An arginine stands out at this site, its positive charge set on a sheet among a methionine and acidic side chains. It belongs to our target, a PLAT domain-containing protein from a Candidatus Bathyarchaeota archaeon.

Target sequence: MKTMVFNVVKVVRVEPGAELDGTVYDQWLHIEYDGCKASIFDQMMIAPEHASGELHELKISVMATSVEPANGQASGISGNRFTGKIVAVRESDGLFDHLLDIHGLRIHLVDTKQHPVGEYLAVKGRLDLNDIQSPSPNTWTTV

Starting minibinder: MELRFRLDGDNIVIEAEDEVVLVLPRDRDGRRRVRASPDVVIYVVQRVVDDVIIFDIFNDNGDLWVKLVTRVRDLDGRRVRLR

Backbone model:
């Protein structure tokens, strides 16, 4: 649909989720970025098991149960609460895709309501994995 | 509060306190915000993989109240407690 941004993070651990009769149907990626920790739900099992311990590029969105103006300009993640600044908004198909910056992690919040760029939001919900890839060799190549 | 699941042809019917609050197709993914009672709003996330259905049900605060993983044919009459 529209281009999502990649975040360079360390995948610390991949934790299995839903299971029935020995088959796992979803999983969690526990990540670290810029001294912060987050947990990203991988509903479609797109992350490989060997992702653990390595840098990866992730596209992340939030499944929001609540979106409210924040009570200040501090950004962060605490459990299922995500506070950050809207740094971009794009309209497509009657929806607004907001890029929310949370201490350097950039996630997509899609809403029927448009929130202005520069606004700080307090979002409750779950972070979802939309894509994962190894970091580009050109990004990490030294002379 | 308790939710009851029922199969009705091509649909899953979810009842809260003996009142139908949600009707979902049994064969595809979906996400719905639902008022389960005057005081309770839930977010129901449904995913279907072959004959397995997964429900993640959240409150307004983003707390996961229910994680149900079952075969669709075993859903009829299933009851789960919220919270």
């Amino acid at each position: 649909m529209k281009t999502m941004v990649f975040n360079v993070v360390k995948v610390v651990r991949v934790e299995p989720g839903a299971e029935l009769d020995g088959t796992v149907y979803d999983q969690w990626l526990h990540i670290e970025y810029d001294g912060c920790k987050a947990s990203i739900f991988d509903q479609m099992m797109i992350a490989p098991e060997h992702a653990s311990g390595e840098l990866h590029e992730l596209k992340i969105s939030v499944m929001a149960t609540s979106v409210e103006p924040a009570n200040g300009q501090a950004s962060g993640i605490s459990g299922n609460r995500f506070t950050g600044k809207i740094v971009a908004v794009r309209e497509s198909d009657g929806l607004f895709d907001h890029l929310l910056d949370i201490h350097g992690l950039r996630i997509h919040l899609v809403d029927t309501k448009q929130h202005p760029v520069g606004e700080y939001l307090a979002v409750k919900g779950r972070l979802d994995l939309n894509d994962i890839q190894s970091p580009s060799p050109n990004t990490w190549t030294t002379v | 509060m308790e939710l009851r699941f029922r199969l009705d042809g091509d649909n899953i019917v979810i009842e809260a306190e003996d009142e139908v609050v949600l009707v979902l197709p049994r064969d595809r993914d979906g996400r719905r915000r639902v008022r389960a009672s005057p005081d309770v709003v839930i977010y129901v996330v449904q995913r279907v993989v072959d004959d397995v259905i997964i429900f993640d049900i959240f409150n307004d605060n983003g707390d996961l109240w229910v994680k149900l993983v079952t075969r669709v044919r075993d859903l009829d009459g299933r009851r789960v407690r919220l919270r």

Every structure and binding outcome we will see is a computer prediction, not a measurement.

That arginine is the target's R126, and the methionine is its M63. The binder lays F58 across both, runs a loop at positions 60 to 63 past target T65, N80 and K124, and covers target A18, L20 and Y25 with nonpolar side chains. Each step makes swaps in the binder and is compared with the reference, the best design so far.

## Step 1: Positions 47 and 59

With R47S/N59E, predicted binding is much weaker. The arginine hydrogen-bonds to the backbone of target Y25 and Q43, whereas serine only grazes Q43, probably for lack of reach. Position 59 stays peripheral, but binder N61 loses its hydrogen bonds to target N80 and K124, so either swap could be responsible.

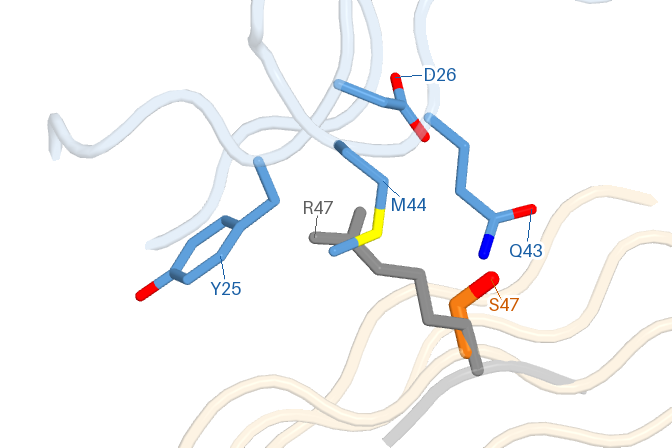
R47S near target Y25 and Q43, with the old side chain in gray, the new one in orange and target residues in blue. These views use one predicted model apiece and draw its polar contacts as dashes; the text counts only contacts that most of the models share.

## Step 2: Positions 62 and 70

G62Y/T70L ranks far lower. Glycine makes backbone hydrogen bonds to target T65 and N80; tyrosine keeps only the N80 bond and spreads over target M63, T65, G125 and R126. Binder D56 and F58 lose hold of R126, and binder D63 loses its bond to N80, suggesting that the ring crowds its neighbors. Position 70 merely brushes target L20 either way.

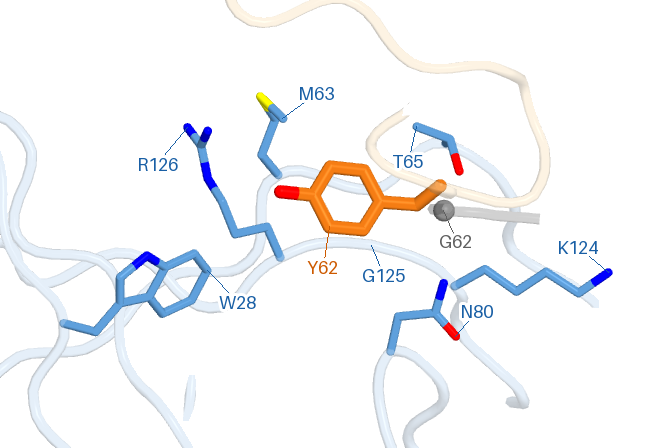
G62Y among target M63, T65, N80 and R126.

## Step 3: Positions 61 and 69

N61T/V69R sends computed binding sharply down. The binder can no longer be placed reliably, so we have only the old contacts to go on: asparagine bonds to target N80 and K124, and valine rests on target A18. A long, charged arginine may fit that small nonpolar spot poorly.

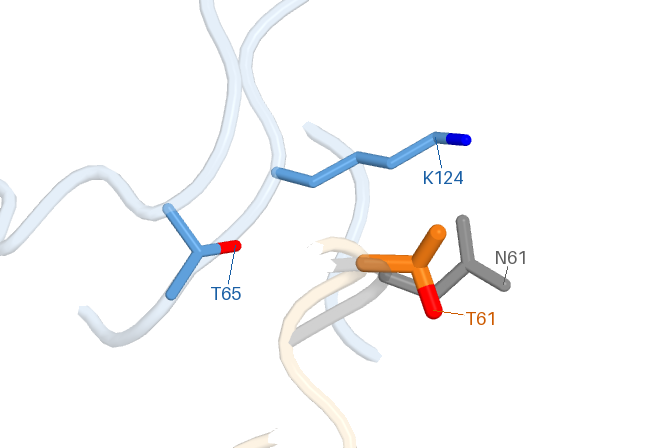
N61T, overlaid on the earlier design's pose, beside target T65 and K124.

## Step 4: Positions 47 and 60

R47N/D60E ranks higher and becomes the reference. Asparagine gives up the bond to target Y25 but still lies against target Q43 and bonds to its backbone. Glutamate keeps the backbone bond to target T65. Recalling serine, we might infer that holding Q43 matters more than reaching Y25, though these contacts do not explain the gain.

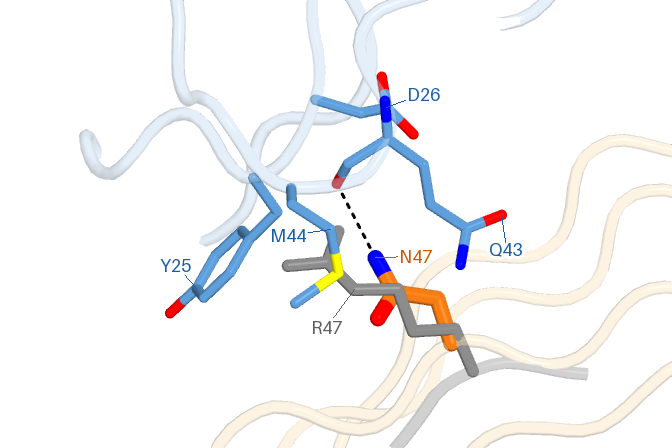
R47N beside target Y25 and Q43.

## Step 5: Positions 58 and 63

F58Y/D63V is computed to be strongly unfavorable. Phenylalanine covers both target M63 and R126, while tyrosine keeps only M63, perhaps because its hydroxyl shifts the ring. Binder position 63 only skims target N80 before and after. A salt bridge present in the reference, from binder R31 to target D128, also disappears.

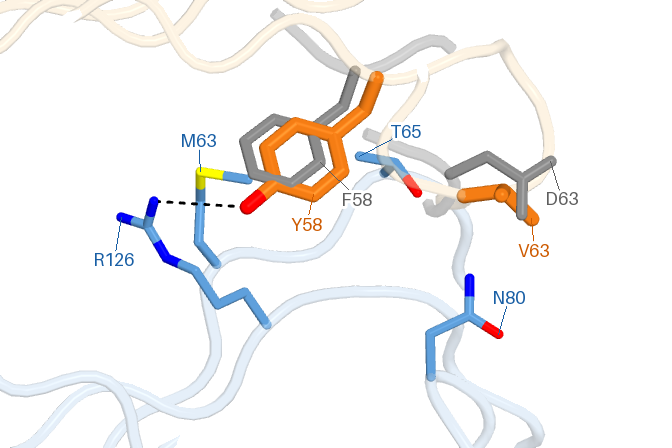
F58Y/D63V with target M63, N80 and R126.

## Step 6: Positions 69 and 71

For V69D/R71K, predicted binding is far weaker, and the binder's placement is uncertain. In the reference, valine touches target A18, while arginine lies along target L20 and pairs with target D21. Lysine keeps that charge, but aspartate brings a new one to a nonpolar spot, a plausible cost here as in step 3.

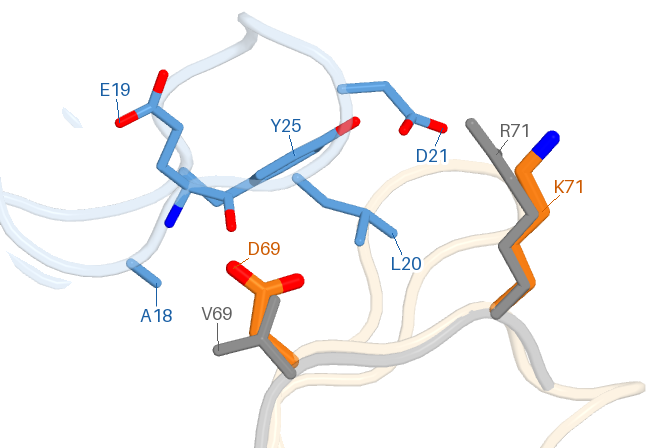
V69D/R71K, overlaid on the earlier design's pose, near target A18, L20 and D21.

## Step 7: Positions 45 and 56

Computed binding drops steeply with V45I/D56N. Isoleucine loosens the contact valine makes with target M63. Asparagine removes a charge close to the like-charged target D26, but also the salt bridge to target R126, which probably matters more. Binder R31 trades its bridge to target D128 for a backbone bond to target A64.

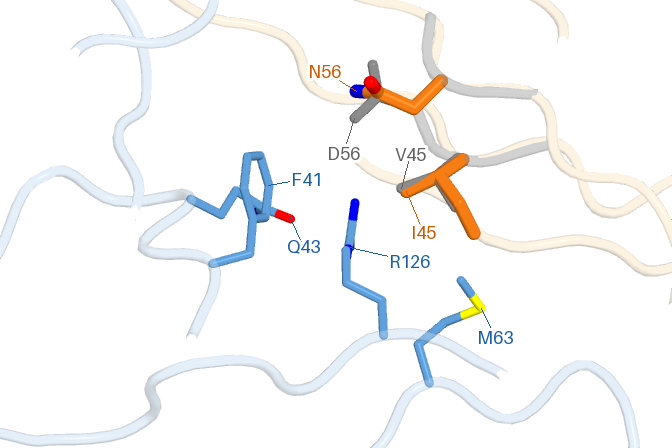
V45I/D56N near target Q43, M63 and R126.

## Step 8: Positions 45 and 58

V45Y/F58M ranks lower. Tyrosine contacts target Q43 in place of target M63, and methionine keeps M63 but lets go of target R126. Binder R31 also leaves M63 and target D128. Binder R33 and R35 pick up contacts, apparently too little to compensate.

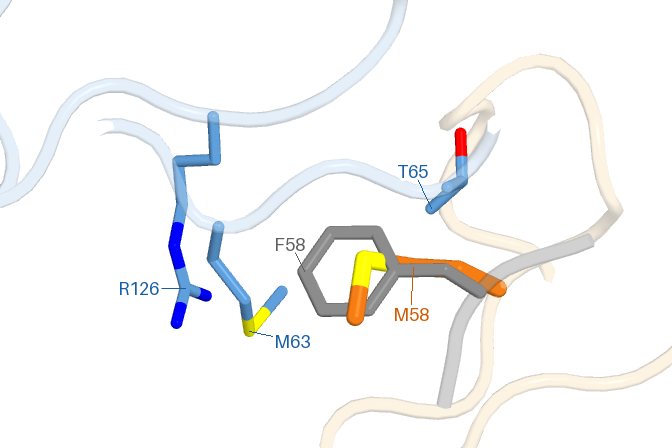
F58M beside target M63 and R126.

## Step 9: Positions 29 and 58

With D29N/F58W, predicted binding is weaker. Tryptophan still covers target M63 and R126, and position 29 remains on the fringe near target Q43. Binder R31 loses its bridge to target D128, but the swapped residues' own contacts offer little explanation.

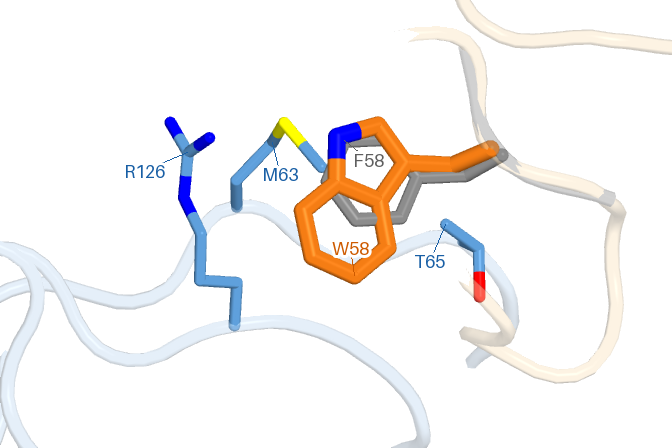
F58W against target M63 and R126.

## Step 10: Positions 43 and 58

Y43L/F58N is computed to be very unfavorable. Leucine touches target M63 and T65 but lacks the hydroxyl with which tyrosine can bond to the T65 backbone. The small, polar asparagine makes no lasting contact, vacating phenylalanine's place on target M63 and R126. Binder G62 loses its bond to T65 too.

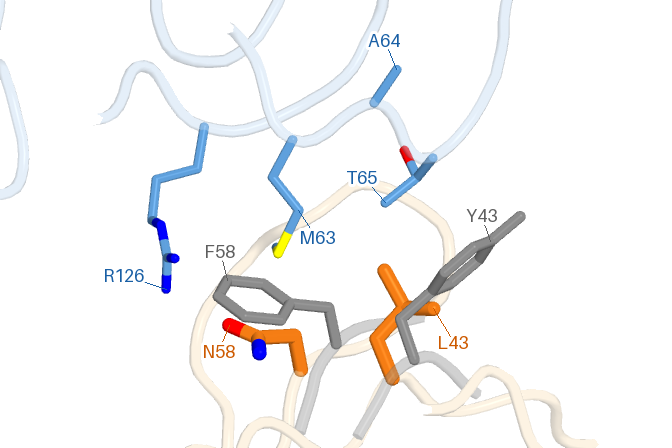
Y43L/F58N with target M63, T65 and R126.

## Step 11: Positions 54 and 58

I54L/F58W ranks much lower. Tryptophan again retains target M63 and R126, while leucine keeps target Y25 but loses target A18. The fall is larger than in step 9, hinting that isoleucine's branching suits this patch, although the other swap differs as well.

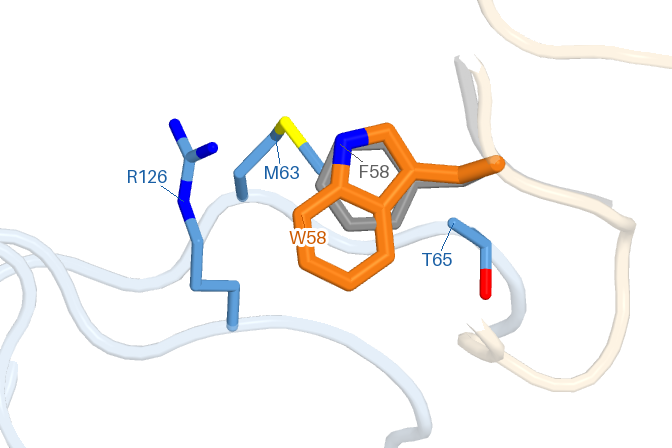
F58W near target M63, T65 and R126.

## Step 12: Positions 58 and 67

F58W/K67Y makes predicted binding much weaker, leaving no trustworthy arrangement to inspect. In the reference, lysine lies over target A18 and forms a salt bridge with target D26. Tyrosine cannot replace that charge, which may compound any cost of enlarging the ring at 58.

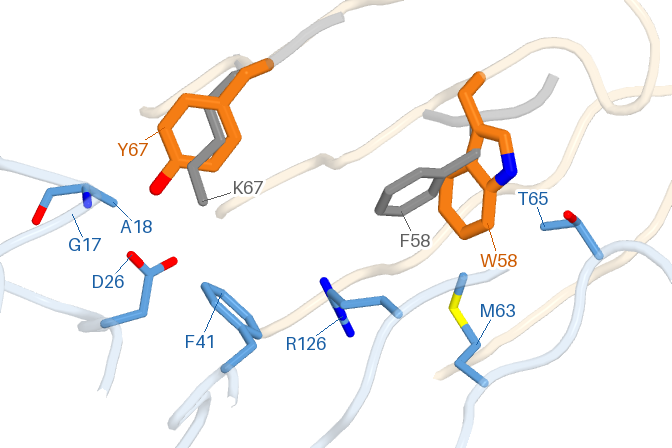
F58W/K67Y, overlaid on the earlier design's pose, with target A18, D26, M63 and R126.

## Step 13: Positions 59 and 60

N59G/E60R leaves computed binding about level, so the reference stays. Position 59 hardly meets the target, and position 60 bonds to target T65 through its backbone, which may be why reversing its charge is tolerated. Binder N61 loses its bond to target K124 without evident cost.

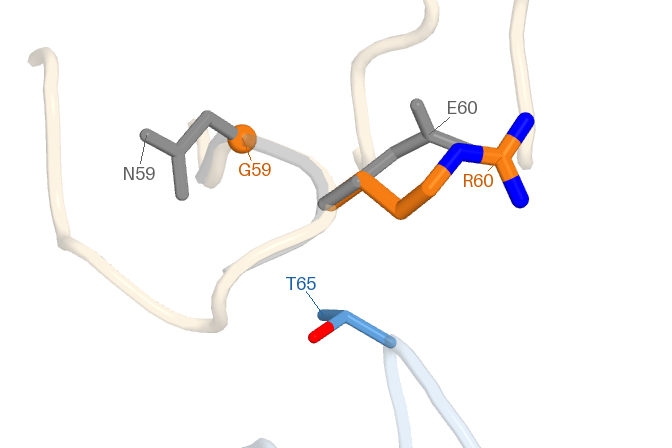
N59G/E60R beside target T65.

## Step 14: Positions 31 and 43

R31K/Y43K ranks about the same and is not kept. Lysine at 31 largely withdraws from target M63 and D128. Lysine at 43 takes up M63 and bonds to the backbone of target A64 instead of T65, while binder F58 gains contact with T65. These exchanges may roughly balance.

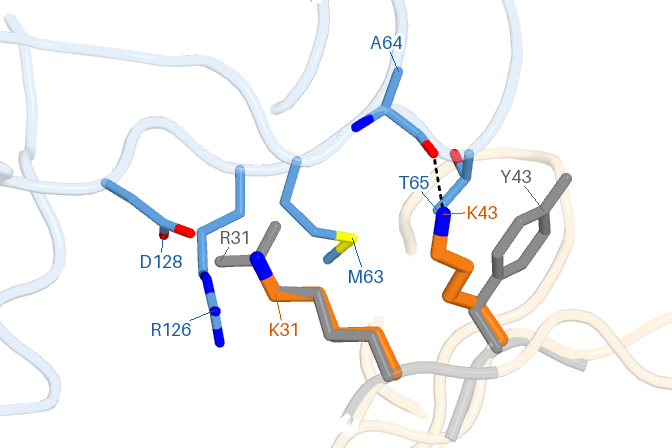
R31K/Y43K among target M63, A64, T65 and D128.

## Step 15: Positions 58 and 61

Computed binding goes far down with F58A/N61F. Alanine falls short of target M63 and R126, and phenylalanine at 61 makes neither of asparagine's bonds to target N80 and K124. Binder E60 and G62 both release target T65. New contacts, including binder W65 against R126, do not appear to make up for the disturbed loop.

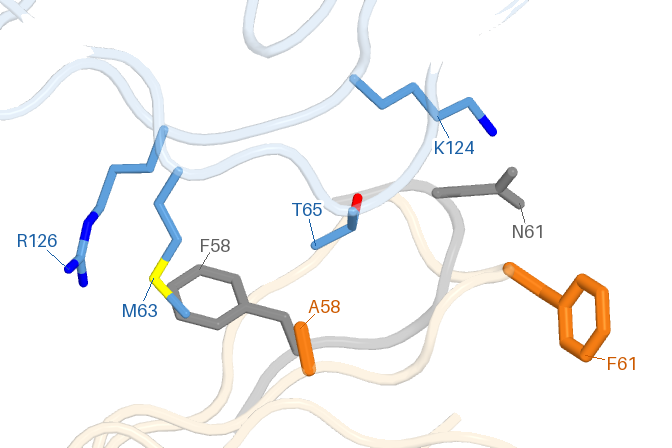
F58A/N61F with target M63, K124 and R126.

## Step 16: Positions 36 and 62

Under A36P/G62N, predicted binding is essentially unchanged, and the reference stands. Position 36 has no lasting target contact. Unlike tyrosine, asparagine at 62 preserves the backbone bonds to target T65 and N80, and it adds contacts with T65, K124 and G125. Binder F58 slips off target R126, possibly offsetting that benefit.

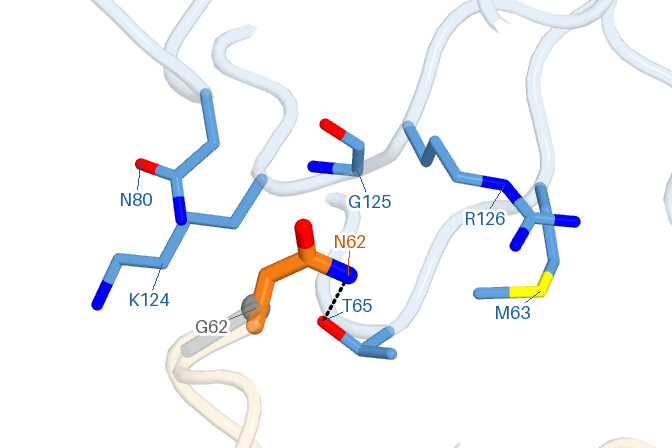
G62N among target T65, N80, K124 and G125.

## Step 17: Positions 45 and 61

With V45D/N61D, predicted binding is stronger, and we have a new reference. Aspartate at 45 keeps valine's contact with target M63, adding a hydrogen bond to target Q43 and a salt bridge to R126. Aspartate at 61 keeps the backbone bond to target N80 and turns the hydrogen bond with K124 into a salt bridge. Matching these positive charges is the likely benefit, though we cannot divide the credit.

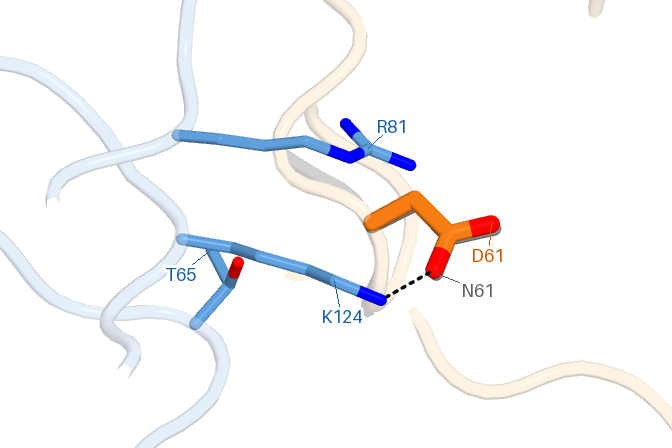
N61D near target T65, R81 and K124.

## Step 18: Positions 13 and 78

V13S/R78I ranks about level and is not carried forward. Neither position holds the target before or after. Binder D61 loses its backbone bond to target N80, with no clear consequence.

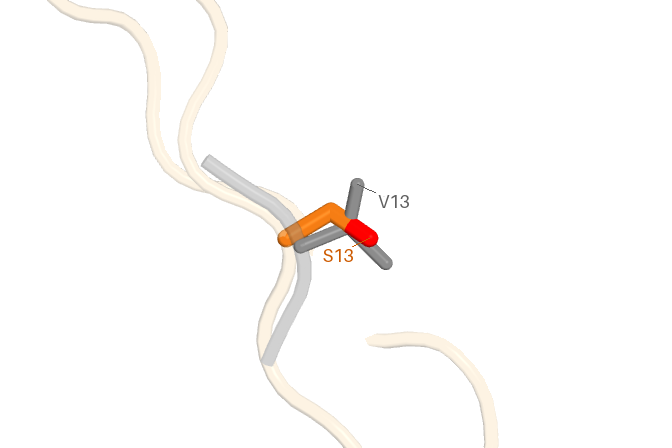
V13S, with no target residue close enough to draw.

## What this target wants

The best design comes from step 17. It carries V45D/R47N/D60E/N61D, ranks higher than the start and has a confidently predicted interface.

Final sequence: MELRFRLDGDNIVIEAEDEVVLVLPRDRDGRRRVRASPDVVIYVDQNVVDDVIIFDIFNEDGDLWVKLVTRVRDLDGRRVRLR

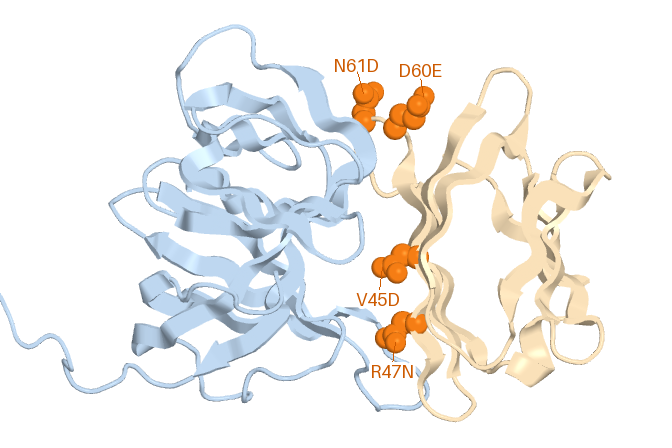
The final complex, with the target in pale blue, the binder in pale orange and side chains that differ from the start as orange spheres.

The predictions favor short acidic side chains facing the target's positive charges: binder D45 and D56 at R126, and binder D61 at K124. They favor phenylalanine at 58, over target M63 and R126. Every design replacing it ranks lower, though always with a second swap present.

Around this center, they favor asparagine at 47 against target Q43, and a loop whose backbone bonds to target T65 and N80, with glycine or asparagine at 62. Binder positions 31, 43 and 60 appear more forgiving. On the flank, the preferred design keeps nonpolar V49, V52, I54 and V69 over target A18, L20 and Y25, with binder K67 and R71 pairing with target D26 and D21.

The computed outcomes argue against bulky rings at binder positions 45, 61 and 62, a charge at 69, and removing the charge at 56 or 67. Since all swaps come in pairs, each of these preferences remains an inference.